# Fitting a minibinder to coactosin-like protein

The surface in question lay on coactosin-like protein, where a helical stretch runs beside the loose N-terminal segment. A 92-residue minibinder covered it with two helices, helix 1 mostly along the N-terminus and helix 2 along the helical stretch.

The target sequence: MATKIDKEACRAAYNLVRDDGSAVIWVTFKYDGSTIVPGEQGAEYQHFIQQCTDDVRLFAFVRFTTGDAMSKRSKFALITWIGENVSGLQRAKTGTDKTLVKEVVQNFAKEFVISDRKELEEDFIKSELKKAGGANYDAQTE

The starting binder: SNEDLKEGIEYLKDLAADLRELLKSDPKEDIKLKVKEMKNFLEELDKVAGGGLFVEMFREWKKLENSVDKKEISKELDKQEKELEKLEKANQ

Backbone model:
Amino acid sequence: MATKIDKEACRAAYNLVRDDGSAVIWVTFKYDGSTIVPGEQGAEYQHFIQQCTDDVRLFAFVRFTTGDAMSKRSKFALITWIGENVSGLQRAKTGTDKTLVKEVVQNFAKEFVISDRKELEEDFIKSELKKAGGANYDAQTE
Amino acid sequence: SNEDLKEGIEYLKDLAADLRELLKSDPKEDIKLKVKEMKNFLEELDKVAGGGLFVEMFREWKKLENSVDKKEISKELDKQEKELEKLEKANQ
């Protein structure tokens, strides 16, 4: 049975993270049988990465605060987590199902496909988001 | 593995069946999305299976991914379903 997505529920979860007034900074999207549905949500990034274990596949939409003390900015990422013990077929399905998730999660600075927990570390993600949206300091030397 | 390949072919058939159903009612955006899913799954499955078994199928859907020409999509579906049957028999 081909994968489906609960667009209405997933869109509501996406919008919660984009809401400036919300304390929620991440939501997950998980498989319930053949349907992608909202999973968990939270205000602490560490609670998100604790769910990314070797036998899990999921998607997450996450808000990061980047910049210095005078210029804080929110940047959003779509993260596809595929644990190392996930089967080859499920890996192929999850890699494809990003297409469905992107029908709901439409505005983000960068997407990541991650299987190594080190790449989930907040500082690493923030660094990658800064490269995607910012000018290179060395490139500005005239 | 042979089991991943067998299950992958079954999933491709599920996607193809969904696309054929969409072609009956002509929802153009849903058709484009399903073609993109087929294209992307062929690419991902080829990474898992190896050997380039799905590269030609991927390339044909890539040519059609912005098309809503029902005749061309149906023709490609017929072609790829025959190719999938050949792969299944060769894998038995």
């Amino acid at each position: 049975m081909a994968t489906k997505i609960d667009k209405e529920a997933c869109r509501a979860a996406y919008n919660l993270v984009r809401d400036d007034g919300s304390a929620v900074i991440w939501v997950t999207f998980k498989y319930d049988g053949s349907t992608i549905v909202p999973g968990e949500q939270g205000a602490e990034y560490q609670h998100f990465i604790q769910q990314c274990t070797d036998d899990v596949r999921l998607f997450a939409f996450v808000r990061f605060t980047t910049g210095d003390a005078m210029s804080k900015r929110s940047k959003f990422a779509l993260i596809t987590w595929i644990g190392e013990n996930v089967s080859g077929l499920q890996r192929a399905k999850t890699g494809t199902d990003k297409t469905l998730v992107k029908e709901v999660v439409q505005n983000f600075a960068k997407e990541f496909v991650i299987s190594d927990r080190k790449e989930l570390e907040e500082d690493f993600i923030k660094s990658e988001l800064k490269k995607a949206g910012g000018a290179n300091y060395d490139a500005q030397t005239e | 593995s042979n089991e991943d390949l067998k299950e992958g072919i079954e999933y491709l058939k599920d996607l193809a069946a969904d696309l054929r159903e969409l072609l009956k009612s002509d929802p153009k955006e849903d058709i484009k999305l399903k073609v993109k899913e087929m294209k992307n799954f062929l690419e991902e499955l080829d990474k898992v299976a190896g050997g380039g078994l799905f590269v030609e199928m991927f390339r044909e859907w890539k040519k059609l991914e912005n098309s809503v020409d029902k005749k061309e999509i149906s023709k490609e579906l017929d072609k790829q379903e025959k190719e999938l049957e050949k792969l299944e028999k060769a894998n038995q």

Every structure and every shift in binding here was computed, and none was measured. Each step was built on the best design so far and compared with it. Changes always refer to binder residues.

## Across both helices

We begin with D14Q+E37S+L45D. The binder's D14 had hydrogen-bonded to the backbone of target M1, E37 had lain against target L100, and L45 had grazed target A92. The combination was predicted to diminish binding sharply. No reliable bound arrangement emerged. A charge in place of leucine may have disturbed the binder's packing, but the three effects could not be separated.

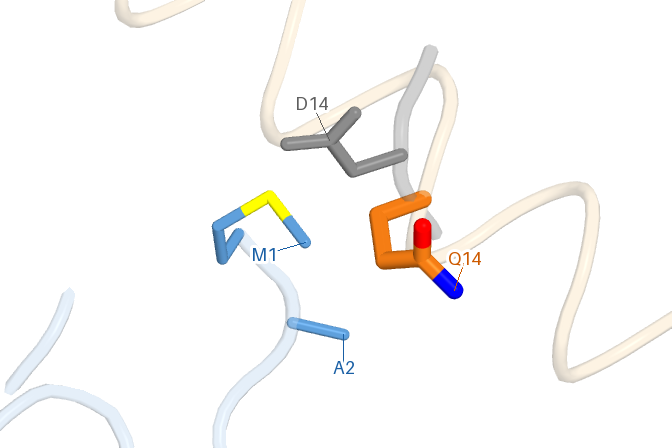
D14Q near target M1 and A2, with the old side chain gray, the new one orange and target residues blue. Dashes in these pictures mark polar contacts in a single prediction; the text follows the consensus of the predictions, so the two can differ.

Next came E7W+E37F+F41S. E7 had touched target L89, E37 had met L100, and F41 had spread across L89, A92, K93 and T96. Predicted binding fell steeply, and the binder could not be placed with confidence. One plausible cause was that serine could not fill the space of the phenylalanine ring.

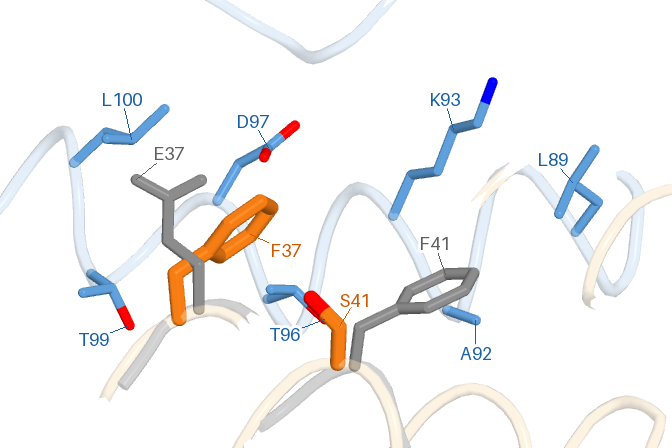
E37F+F41S, overlaid on the earlier pose, near target L89, A92, T96 and L100.

In D4Y+N66G+L84A, only D4 had been in touch with the target, brushing G88 and L89. This step was predicted to boost binding, and all three changes were carried forward. Y4 rested against target G88, while F41 lost its contact with target K93. Glycine lacks a side chain, so a ring can lie close to it, but the distant loop and helix 4 changes could also have mattered.

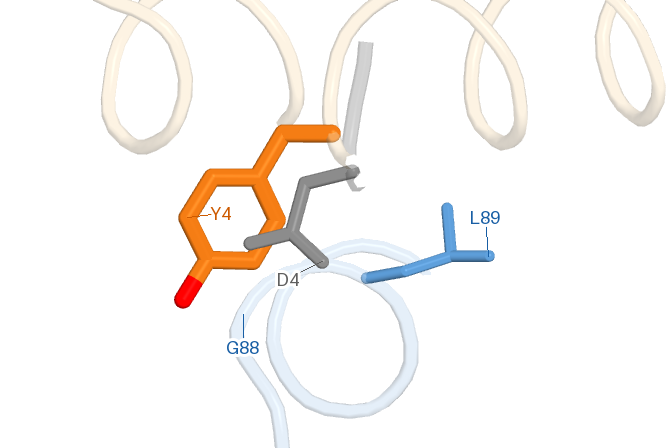
D4Y beside target G88 and L89.

## Along helix 2

L33Q+F41D+E44R altered residues that had met the target at L100 and E103, at L89, A92 and T96, and at A92 and G95, respectively. A large loss of binding was predicted, with no trustworthy model of the complex. Polar groups had replaced two hydrophobic side chains, and burying aspartate against a largely nonpolar patch was probably costly.

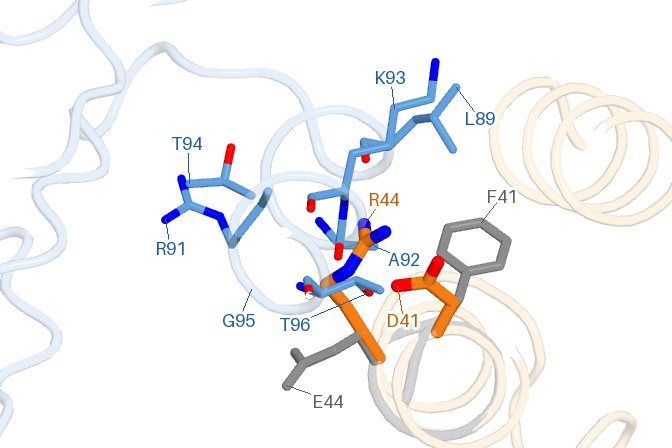
F41D+E44R, overlaid on the earlier pose, near target L89, A92, G95 and T96.

Then take E37L alone, replacing the glutamate that lay against target L100. It was predicted to boost binding and was kept. The leucine reached target T96 and T99 as well as L100. Threonine methyl groups and a leucine offer a greasy surface, which likely suited a hydrocarbon side chain better than a carboxylate that must shed water.

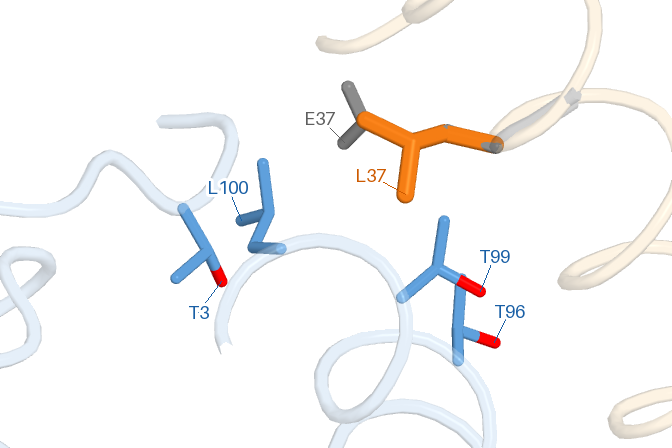
E37L among target T3, T96, T99 and L100.

L15A+K34L+L37F exchanged that leucine, along with L15, which had skimmed target A2, and K34, which had skimmed A2 and T3. The set was predicted to diminish binding greatly, and no dependable pose was found. The rigid ring may have fitted poorly at 37, or the smaller residue at 15 may have loosened the binder's own packing.

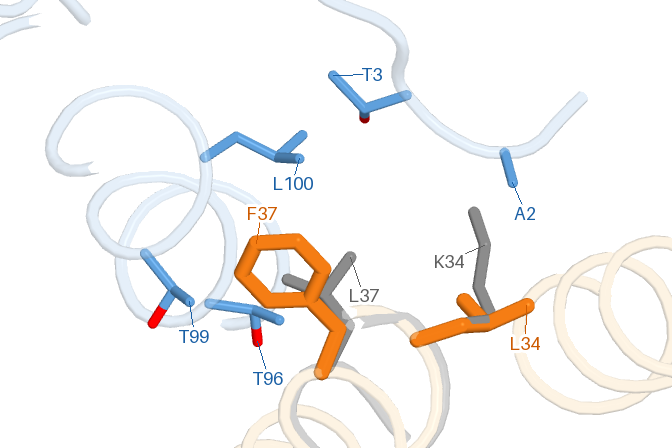
L37F+K34L, overlaid on the earlier pose, near target A2, T3, T96, T99 and L100.

## The edges of the interface

Consider D14I+L33R+K36S. D14 had contacted target M1 and A2, L33 had met L100 and E103, and K36 had leaned on T99. Here the prediction was for much weaker binding. R33 formed a salt bridge with target E103, but left L100 and came near the positive target K7. S36 hardly reached T99, and I14 made no hydrogen bond. The binder's D18 also lost its salt bridge to target K4, and L37 lost T96. The new ion pair apparently could not offset these costs.

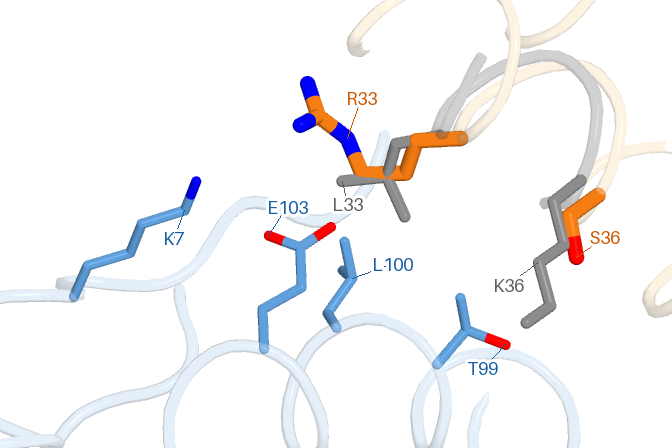
L33R+K36S near target K7, T99, L100 and E103.

Y4D+L22A+E43F restored aspartate where tyrosine had rested on target G88, and changed two residues with no lasting target contact. It was predicted to boost binding, making this the best design so far. D4 touched G88 and hydrogen-bonded to its backbone, plausibly a good match for a carboxylate near the start of a target helix. D18 gained contact with target A2, while L37 lost T96. The tyrosine was evidently dispensable, though no single change could be credited.

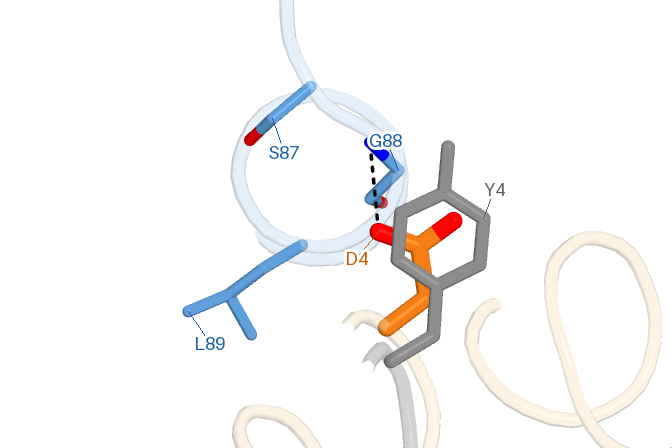
Y4D beside target S87, G88 and L89.

In D14P+N40F+L45V, the outgoing D14 and N40 had hydrogen-bonded to target M1 and T99, and L45 had only brushed A92. Together the changes were predicted to diminish binding. F40 lay against target T96 and T99, V45 against A92 and P14 against M1, but both hydrogen bonds vanished and D4 loosened from G88. Proline may also have strained helix 1.

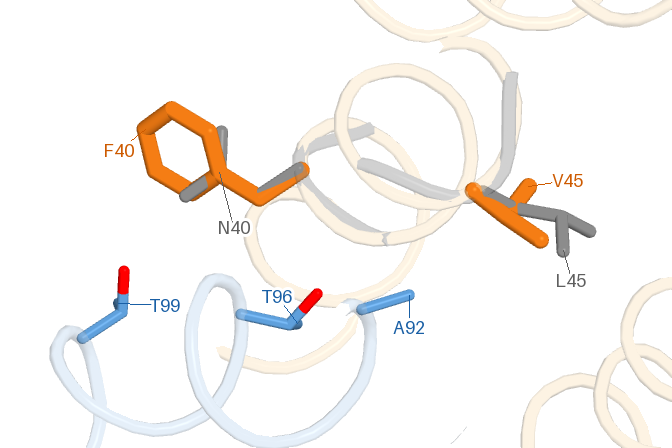
N40F+L45V near target A92, T96 and T99.

## The middle of the interface

Y11K stood alone. The tyrosine had touched target A2 and K93 and hydrogen-bonded to T3, including its backbone. This one change was predicted to diminish binding severely, leaving no credible bound pose. Tyrosine had probably tied the target's N-terminus to its helical stretch with both ring and hydroxyl. Lysine offered neither, and would have brought positive charge near K93.

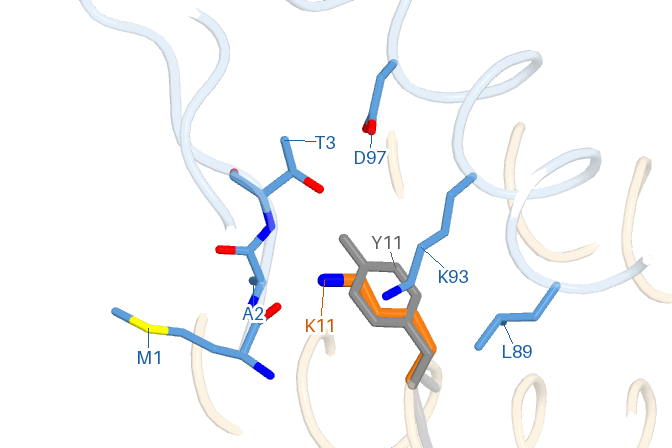
Y11K, overlaid on the earlier pose, near target A2, T3 and K93.

With L15F+F41Y+E44D, we return to F41 and its contacts with target L89, A92 and T96. L15 had grazed target A2, and E44 had lain along A92 and G95. Predicted binding dropped a long way. Y41 retained only T96, D44 retained only A92, and F15 still scarcely reached A2. L37 regained T96, but D4 loosened from G88. Perhaps the patch could not accommodate the added hydroxyl, though the shorter residue at 44 could also have contributed.

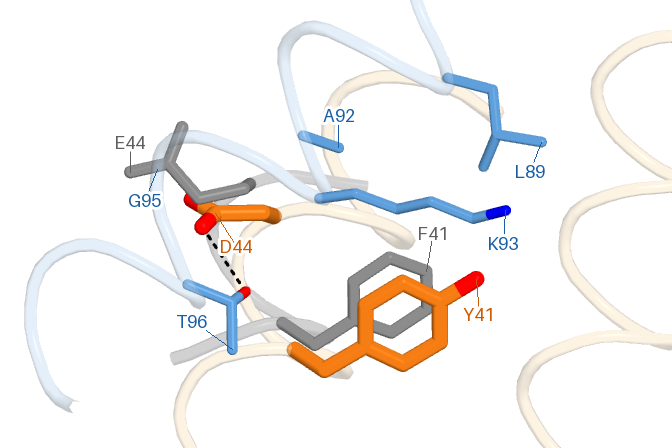
F41Y+E44D near target L89, A92, G95 and T96.

D18N+K36M+L37M replaced an aspartate that paired with target K4 and touched A2, a lysine against T99, and a leucine against T99 and L100. These changes were predicted to diminish binding. The methionines preserved their predecessors' contacts, and M37 added T96. Neutral N18 still touched A2 but made no salt bridge, a likely contributor to the decline.

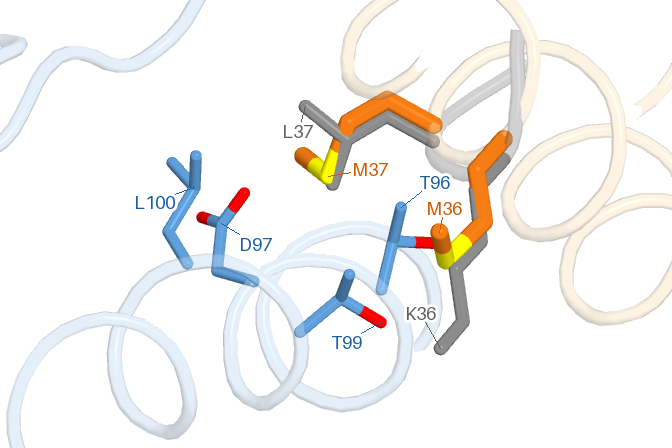
L37M+K36M near target T96, T99 and L100.

## The target's N-terminus and the nearby helix

Of the residues replaced in L5K+D14F+I31R, only D14 had held a steady target contact, at M1. The prediction was a major loss of binding, and the binder's placement became uncertain. Charges at two formerly hydrophobic positions may have unsettled the fold, or the ring may have crowded the target's N-terminus.

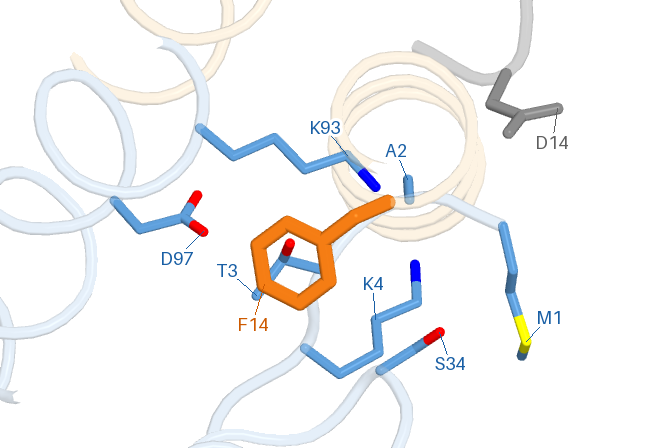
D14F, overlaid on the earlier pose, near target M1, A2, T3 and K4.

D14F+N40F+V48I enlarged three side chains. D14 and N40 had hydrogen-bonded to target M1 and T99, and V48 had sat against G88 and R91. This was predicted to diminish binding heavily, with no convincing complex. Added bulk may have held the surfaces apart, and neither ring could supply the former hydrogen bonds.

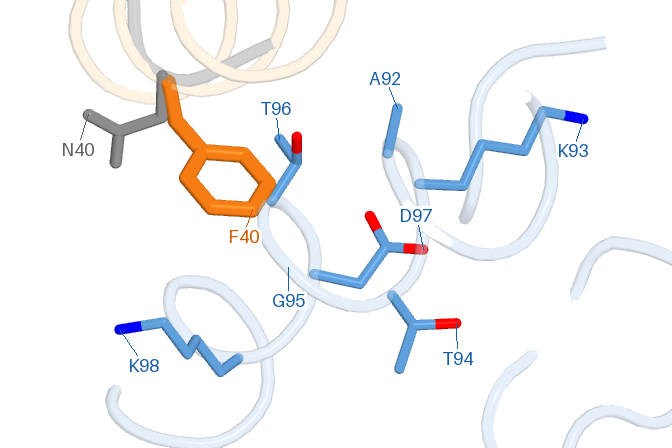
N40F, overlaid on the earlier pose, near target G95, T96 and D97.

E7K+L37P+V48K changed the residues facing target L89, T99 and L100, and G88 and R91, respectively. Binding was predicted to be far weaker, and no pose could be trusted. Proline probably disrupted helix 2, while lysine at 48 risked repulsion from target R91.

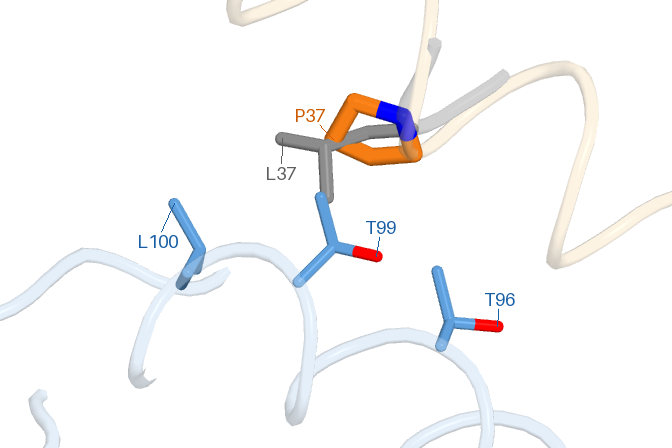
L37P, overlaid on the earlier pose, near target T96, T99 and L100.

D14E lengthened the aspartate that touched target M1 and hydrogen-bonded to its backbone. It was predicted to leave binding essentially unchanged, and D14 was retained. E14 still touched M1 but lacked the hydrogen bond. That bond therefore seemed dispensable, at least with the charge preserved, and its loss was an unlikely sole explanation for the earlier declines.

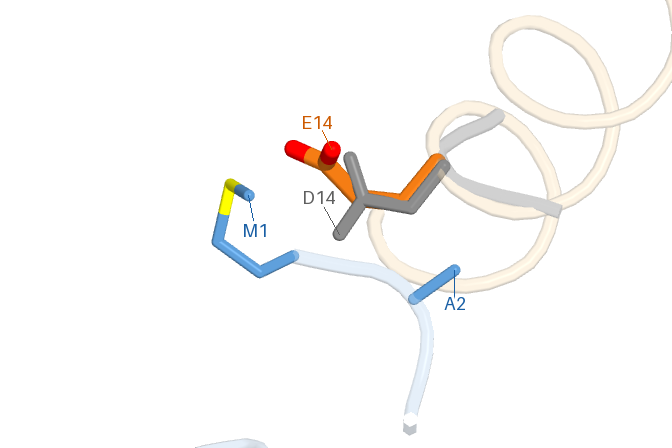
D14E beside target M1 and A2.

## What this surface asked of a binder

The best design overall carried L22A+E37L+E43F+N66G+L84A, with position 4 back at aspartate. It was predicted to bind far better than the start, through a confidently modelled interface. Only E37L had been tested alone. The other four made no steady target contact, so contacts did not explain any part they played.

The final binder: SNEDLKEGIEYLKDLAADLREALKSDPKEDIKLKVKLMKNFLFELDKVAGGGLFVEMFREWKKLEGSVDKKEISKELDKQEKEAEKLEKANQ

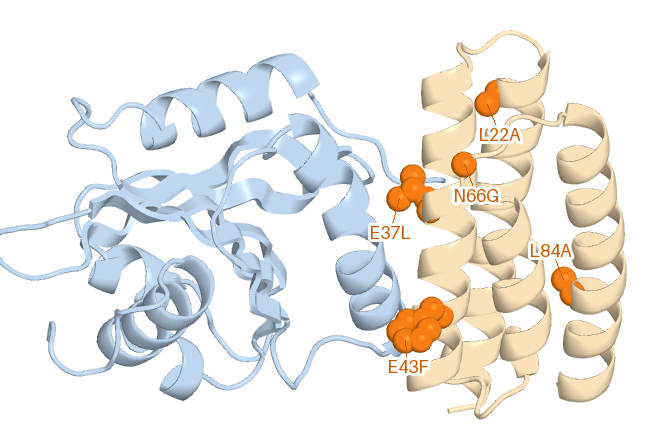
The whole final complex, with the target pale blue, the binder pale orange and side chains that differ from the start as orange spheres.

The predictions most clearly favored two binder residues: tyrosine at 11, spanning target A2, T3 and K93, and leucine at 37, against target T99 and L100. On evidence from combined changes, they also favored phenylalanine at 41 over target L89, A92 and T96, and leucine at 33 near L100 and E103.

Around these, the favored design placed aspartate at 18 opposite target K4, aspartate at 4 by the G88 backbone, and asparagine at 40 bonded to T99. Long side chains at 36 and 44 and a compact valine at 48 lined the target helix, and either acidic residue served at 14.

The predictions argued against lysine at 11 and, less directly, against polar replacements at 41, prolines within the binding helices, added rings at 14, 37 or 40, and charges at the binder's hydrophobic positions.